The target is the NTP pyrophosphohydrolase MazG putative catalytic core domain-containing protein from Nitrosomonas.

Target sequence: MNELIQKVTTWAEERNLIAGSDPKIQTLKLISEAGKLSRSIANRKDCRNDVGDCFVVIIVLSAMDKYNIGEFIARSDLSKIDDDHDAISSFMYELWEEFGVLSDAINKGNPYRAILDDLLIILSGIARFYNYSLEECLEVAYHHIKD

Starting nanobody, numbered sequentially along the chain: QVQLQESGGGLVQAGGSLRLSCAASGSLARYKVAGWYRQAPGKEREFVAGILRIGYADYADSVKGRFTISRDNAKNTVYLQMNSLKPEDTAVYYCAVGGPGVGLTDMYEPEYAAYWGQGTQVTVSS

Predicted complex (target, then binder):
Amino acid sequence: MNELIQKVTTWAEERNLIAGSDPKIQTLKLISEAGKLSRSIANRKDCRNDVGDCFVVIIVLSAMDKYNIGEFIARSDLSKIDDDHDAISSFMYELWEEFGVLSDAINKGNPYRAILDDLLIILSGIARFYNYSLEECLEVAYHHIKD
Amino acid sequence: QVQLQESGGGLVQAGGSLRLSCAASGSLARYKVAGWYRQAPGKEREFVAGILRIGYADYADSVKGRFTISRDNAKNTVYLQMNSLKPEDTAVYYCAVGGPGVGLTDMYEPEYAAYWGQGTQVTVSS
């Protein structure tokens, strides 16, 4: 996982997406990717790329704050989301609520590192609902963006 | 604005088990993060366990594998199942919830908790 996060960070640096962008722009991009995720789920399509694309934006946001989100992932057991939600919609509602929290923090200039951590927890729950890992989803997304 | 009340504390022998409950006076589901803390005599209040509304839980290293936090949003209750209790687990146990924008990892520090219960005593005899 950490090697893959570093590849995505390097990819973003080479394209000036960290120093040459801002958290508000990246939050709008995260909303766009989450919209694609919602559509894939609604159409019962493979959502790995959409989950991974959300993760890519979270990595960019973490890098903008000089936050090593890989350390959070390394100390966390994201496979242990033991939630017996009766529908994927519960995870999607939590995701969209957390985007509201992120947006408020960024607009107010407040810290957002713990919000990124919680976003990854929610994304892992979405992936796990479909028997995917978060790493697998990031791999799919990275394969598509590296070119 | 929410009131929290712990119950289930008491005296137990080492190796025993207790289950703590924390009843919320209102909708627990409004609070993304709920947690348990403890304070031994002469020590500062410390994080024991935290849980997100979606059921993801995390624990202090000293209790991992022995304690399980859970929440029932429909019953507005947070639980702490404590197994394999040790004398060093002796403390007053407090329930708490985080405020708006507070994440799970913020709650490692007690200062991020917005509302606290009154506490329940747990005493583990050798």

All structures and binding outcomes here are computed predictions, not measurements.

## Candidate 1: G103A and L104F

With G103A and L104F in CDR3, the candidate outperforms the start in silico and becomes the running best. Gly103 only grazes target Ala114 and Asp118, whereas Ala103 rests against Ala114. Position 104 keeps its backbone hydrogen bond to target Asp118, although binder Thr105 loses its hydrogen bond to target Asp117. The added methyl may improve the fit, but neither edit is tested alone.

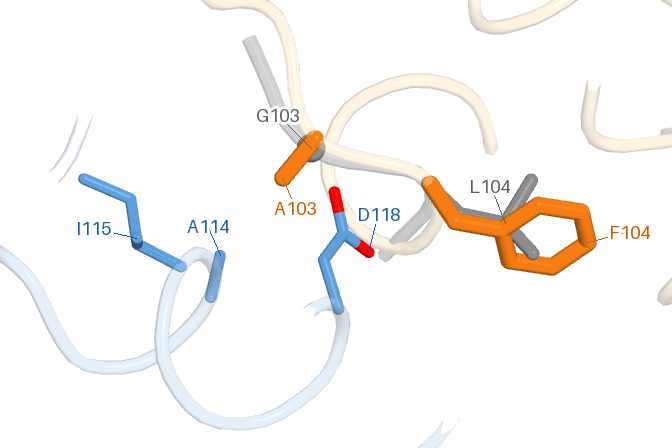
G103A and L104F, with old side chains gray, new ones orange, and target Ala114, Ile115 and Asp118 blue. Only one of the repeated predictions is pictured each time, with dashes for its possible hydrogen bonds; the discussion ignores those that don't recur across predictions.

## Candidate 2: G55A and A103S

G55A in CDR2, paired with A103S, makes the modelled interaction much weaker. Gly55 skims target Lys80, Ile81 and Asp82, while Ala55 sits against Asp82. Ser103 still meets target Ala114. These contacts do not explain the loss, and both edits are dropped.

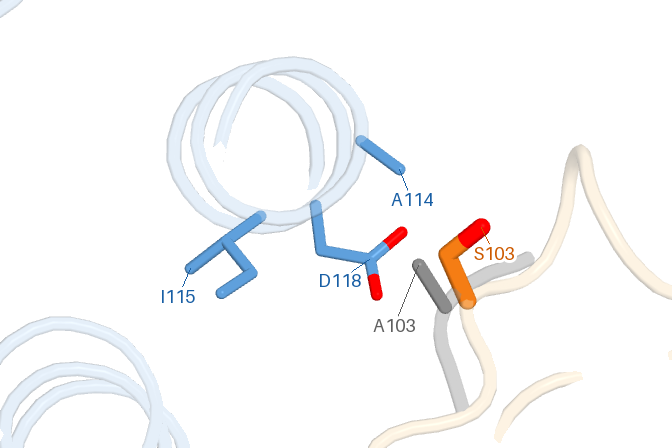
A103S beside target Ala114, Ile115 and Asp118.

## Candidate 3: R53Y and Y56K

The predicted effect of R53Y with Y56K, both in CDR2, is strongly negative. In the running best, Arg53 forms salt bridges with target Glu94 and Glu97, and Tyr56 lies against target Leu78, Ile81 and Ile121. The candidate cannot be placed reliably; losing either the charge pairing or the hydrophobic packing could be responsible.

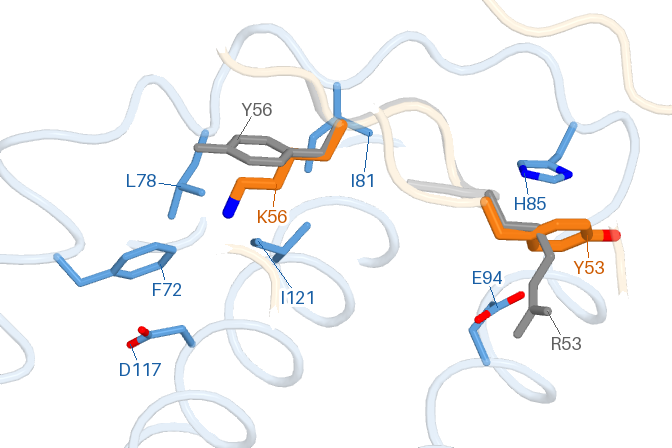
R53Y and Y56K overlaid on the earlier pose, near target Leu78, Ile81, Glu94 and Ile121.

## Candidate 4: R53N

R53N alone is expected to reduce affinity sharply. Asparagine is shorter than arginine and neutral, so it cannot replace the salt bridges to the target's glutamates. No dependable pose emerges, suggesting that those bridges help anchor the loop.

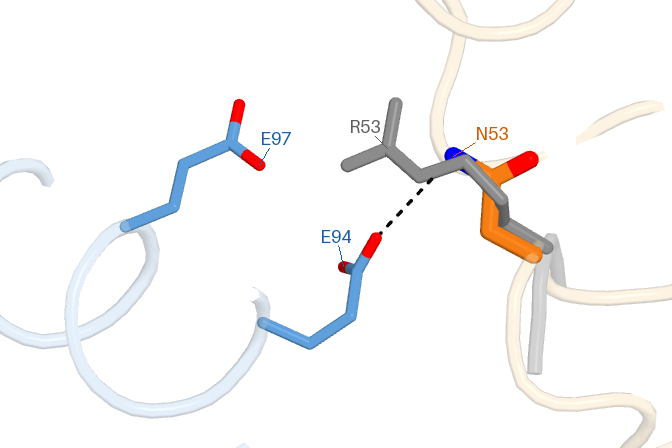
R53N with target Glu94 and Glu97.

## Candidate 5: R53L and Y56R

Combining R53L and Y56R leaves the nanobody far less likely to bind, by the model. Its placement is uncertain, but both side chains look mismatched: leucine offers the target's glutamates no charge, while arginine brings one to a hydrophobic patch.

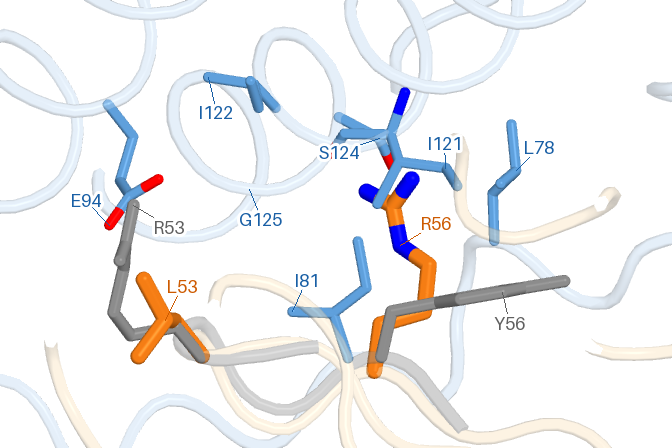
R53L and Y56R overlaid on the earlier pose, near target Leu78, Ile81, Glu94 and Ile121.

## Candidate 6: I54L

The CDR2 edit I54L underperforms the running best by a wide margin in silico. Ile54 nestles against target Phe91, Glu94 and Ile122; Leu54 keeps the first two but loses Ile122. Because these side chains are equal in size and differ in branching, shape appears to matter beyond hydrophobicity.

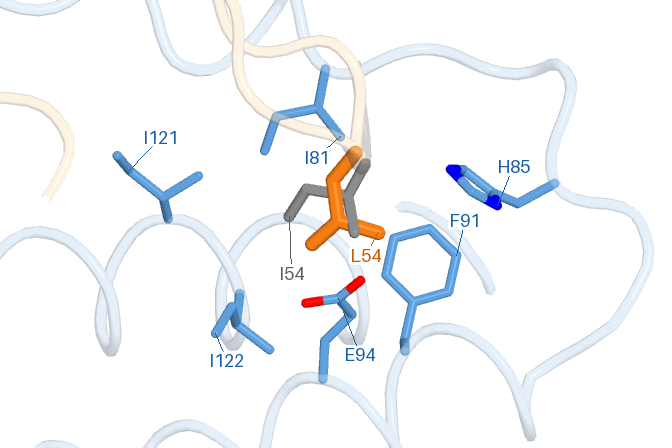
I54L among target Phe91, Glu94 and Ile122.

## Candidate 7: I54N

With I54N, the modelled interaction gets much weaker. No reliable arrangement is found. A polar amide is probably a poor substitute for isoleucine against target Phe91 and Ile122, whose side chains cannot replace its hydrogen bonds to water.

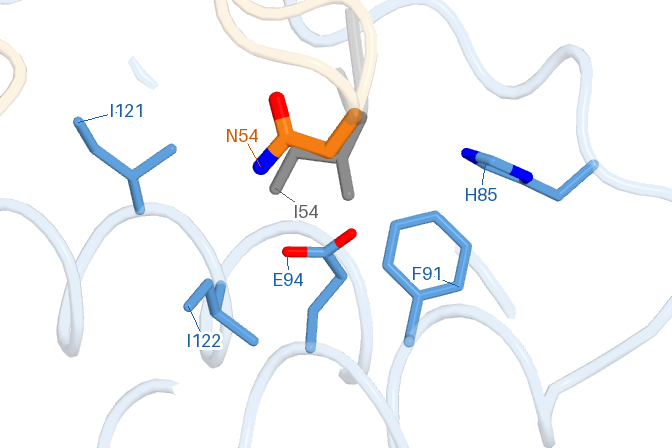
I54N superimposed on the earlier pose, with target Phe91, Glu94 and Ile122.

## Candidate 8: Y56S

Y56S has a large negative predicted effect. Serine keeps a hydroxyl but lacks the ring to cover target Leu78, Ile81 and Ile121. The pose is unresolved, so lost packing remains an inference.

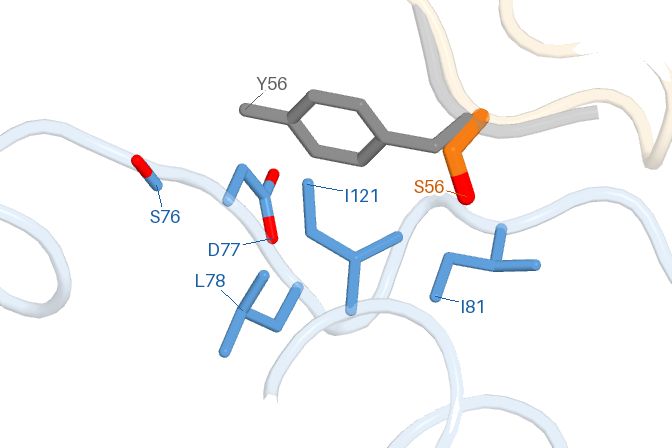
Y56S overlaid on the earlier pose, with target Leu78, Ile81 and Ile121.

## Candidate 9: L52V

L52V in CDR2 is expected to reduce affinity greatly. Leu52 leans on target Ile121. Valine is a carbon shorter and may not reach it, though there is no trustworthy pose to confirm this.

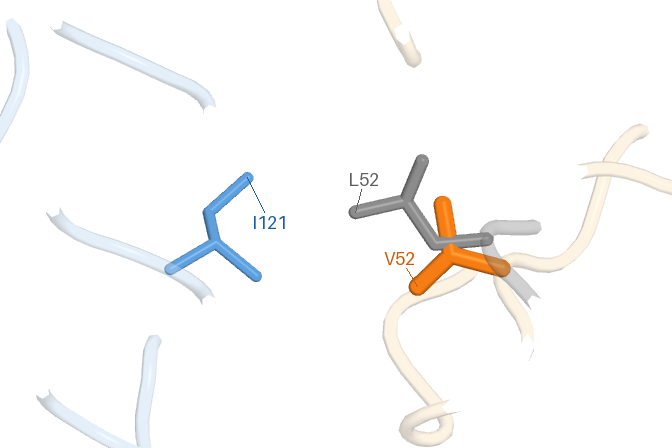
L52V beside target Ile121.

## Candidate 10: R53H

By the model, R53H makes binding far less likely. The candidate finds no convincing position on the target. Histidine is shorter than arginine and mostly uncharged at neutral pH, so it probably cannot sustain the salt bridges to target Glu94 and Glu97.

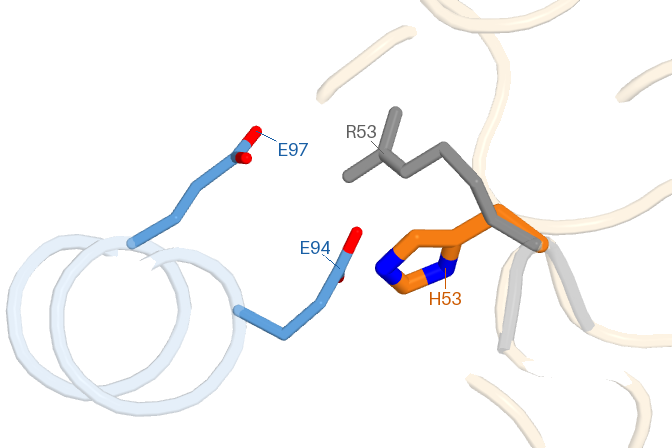
R53H superimposed on the earlier pose, with target Glu94 and Glu97.

## Candidate 11: Y56K

On its own, Y56K underperforms badly in silico. The binding geometry is uncertain even with binder Arg53 intact. A flexible, charged lysine presumably suits the target's hydrophobic patch poorly, and could by itself account for candidate 3's outcome.

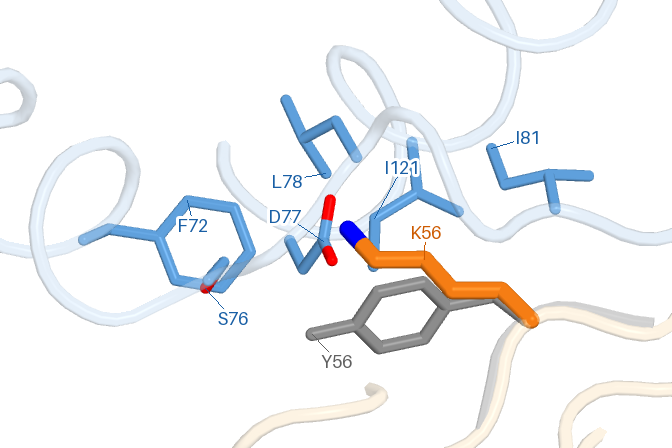
Y56K overlaid on the earlier pose, near target Leu78, Ile81 and Ile121.

## Candidate 12: T105R

T105R in CDR3 is expected to enhance affinity, and this candidate replaces candidate 1 as the running best. Thr105 touches target Phe72. Arg105 instead forms a salt bridge with target Asp117, hydrogen-bonds to Tyr67 and lies against Ala114. These gains from a long, positive side chain apparently outweigh any repulsion from nearby target Arg75.

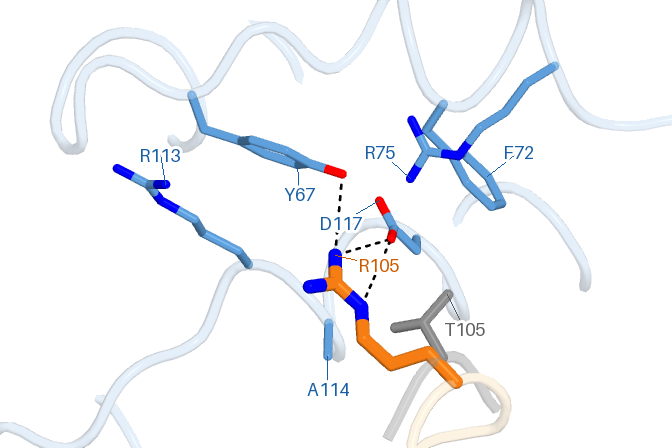
T105R among target Tyr67, Phe72, Arg75, Ala114 and Asp117.

## Candidate 13: R53K and R105I

Together, R53K and R105I make the modelled interaction far weaker. The complex cannot be predicted with confidence. Lys53 keeps the charge but lacks arginine's broad hydrogen-bonding group for target Glu94 and Glu97, while Ile105 cannot form a salt bridge with target Asp117. The pairing leaves open whether lysine alone would be tolerated.

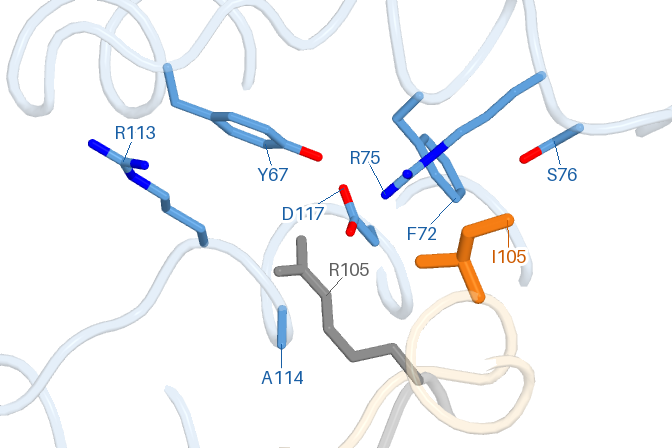
R105I with target Tyr67, Arg75, Ala114 and Asp117.

## Candidate 14: G99P

The predicted effect of G99P in CDR3 is positive, and the edit joins the running best. Neither Gly99 nor Pro99 makes lasting contact with the target, so contacts do not explain the gain. Proline restricts the backbone and may hold the loop in a favorable shape.

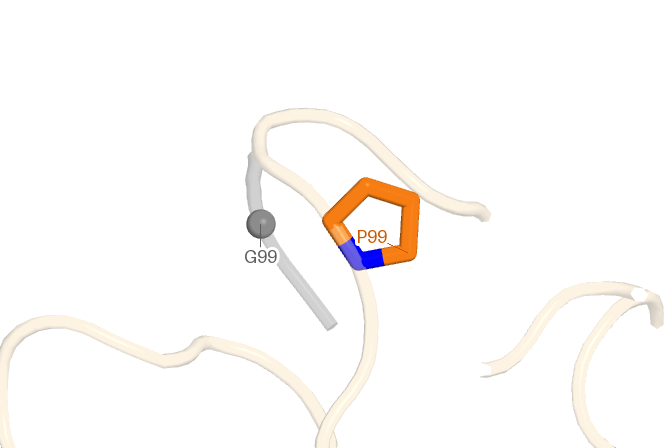
G99P, with no target residue close enough to draw.

## Candidate 15: Y56G and F104L

Carrying Y56G and the reversion F104L, this candidate greatly underperforms the running best in silico. Gly56 loses target Leu78 and only brushes Ile81 and Ile121. Leu104 keeps the backbone hydrogen bond to target Asp118. Binder Lys64 gains a hydrogen bond to the backbone of target Arg75, apparently too little to compensate.

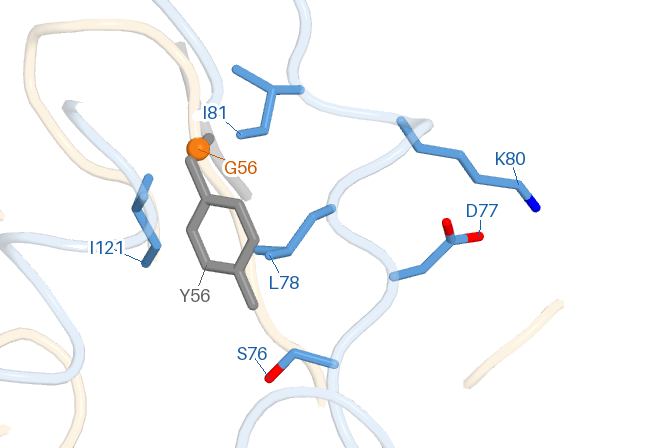
Y56G near target Leu78, Ile81 and Ile121.

## Candidate 16: Y56G

Y56G alone leaves the nanobody much less likely to bind, by the model. No settled pose is obtained. Removing the tyrosine side chain is therefore enough for a large predicted loss without F104L, probably because the target's hydrophobic patch goes uncovered.

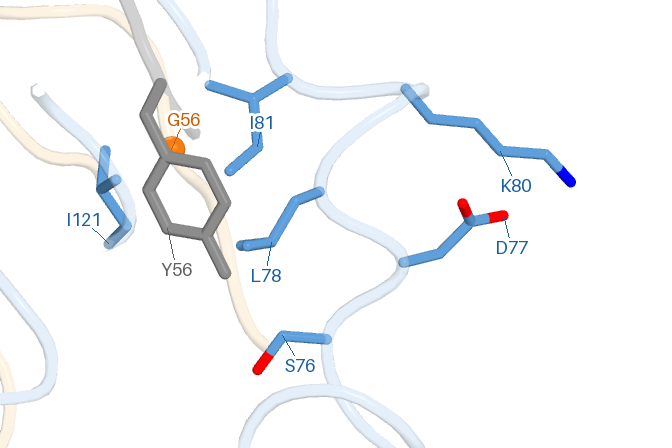
Y56G with target Ser76, Asp77, Leu78, Lys80, Ile81 and Ile121.

## The resulting design

Candidate 14 is the overall best. It carries G99P, G103A, L104F and T105R, far outperforms the start in silico, and has a confidently predicted interface.

Final sequence: QVQLQESGGGLVQAGGSLRLSCAASGSLARYKVAGWYRQAPGKEREFVAGILRIGYADYADSVKGRFTISRDNAKNTVYLQMNSLKPEDTAVYYCAVGPPGVAFRDMYEPEYAAYWGQGTQVTVSS

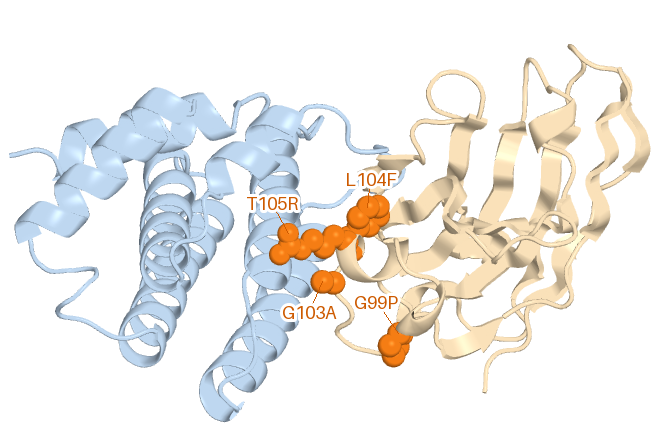
The final complex, with the target pale blue, the binder pale orange and side chains that differ from the start as orange spheres.

The predictions favor keeping CDR2 intact: Leu52 against target Ile121, a beta-branched Ile54 against target Phe91, Glu94 and Ile122, and an aromatic Tyr56 over target Leu78, Ile81 and Ile121. Around this packing, they favor long, positive side chains facing the target's acids. Binder Arg53 pairs with Glu94 and Glu97, binder Arg105 with Asp117, and binder Lys32, never edited, with Glu98 and Asp118.

In CDR3, they also favor proline at 99 and the combination of a small Ala103 against target Ala114 with Phe104, whose hydrogen bond to target Asp118 comes from the backbone. They argue against replacing binder Arg53 with a neutral residue, shortening Leu52, changing the branching or polarity of Ile54, putting a small or positive residue at 56, or combining G55A with A103S.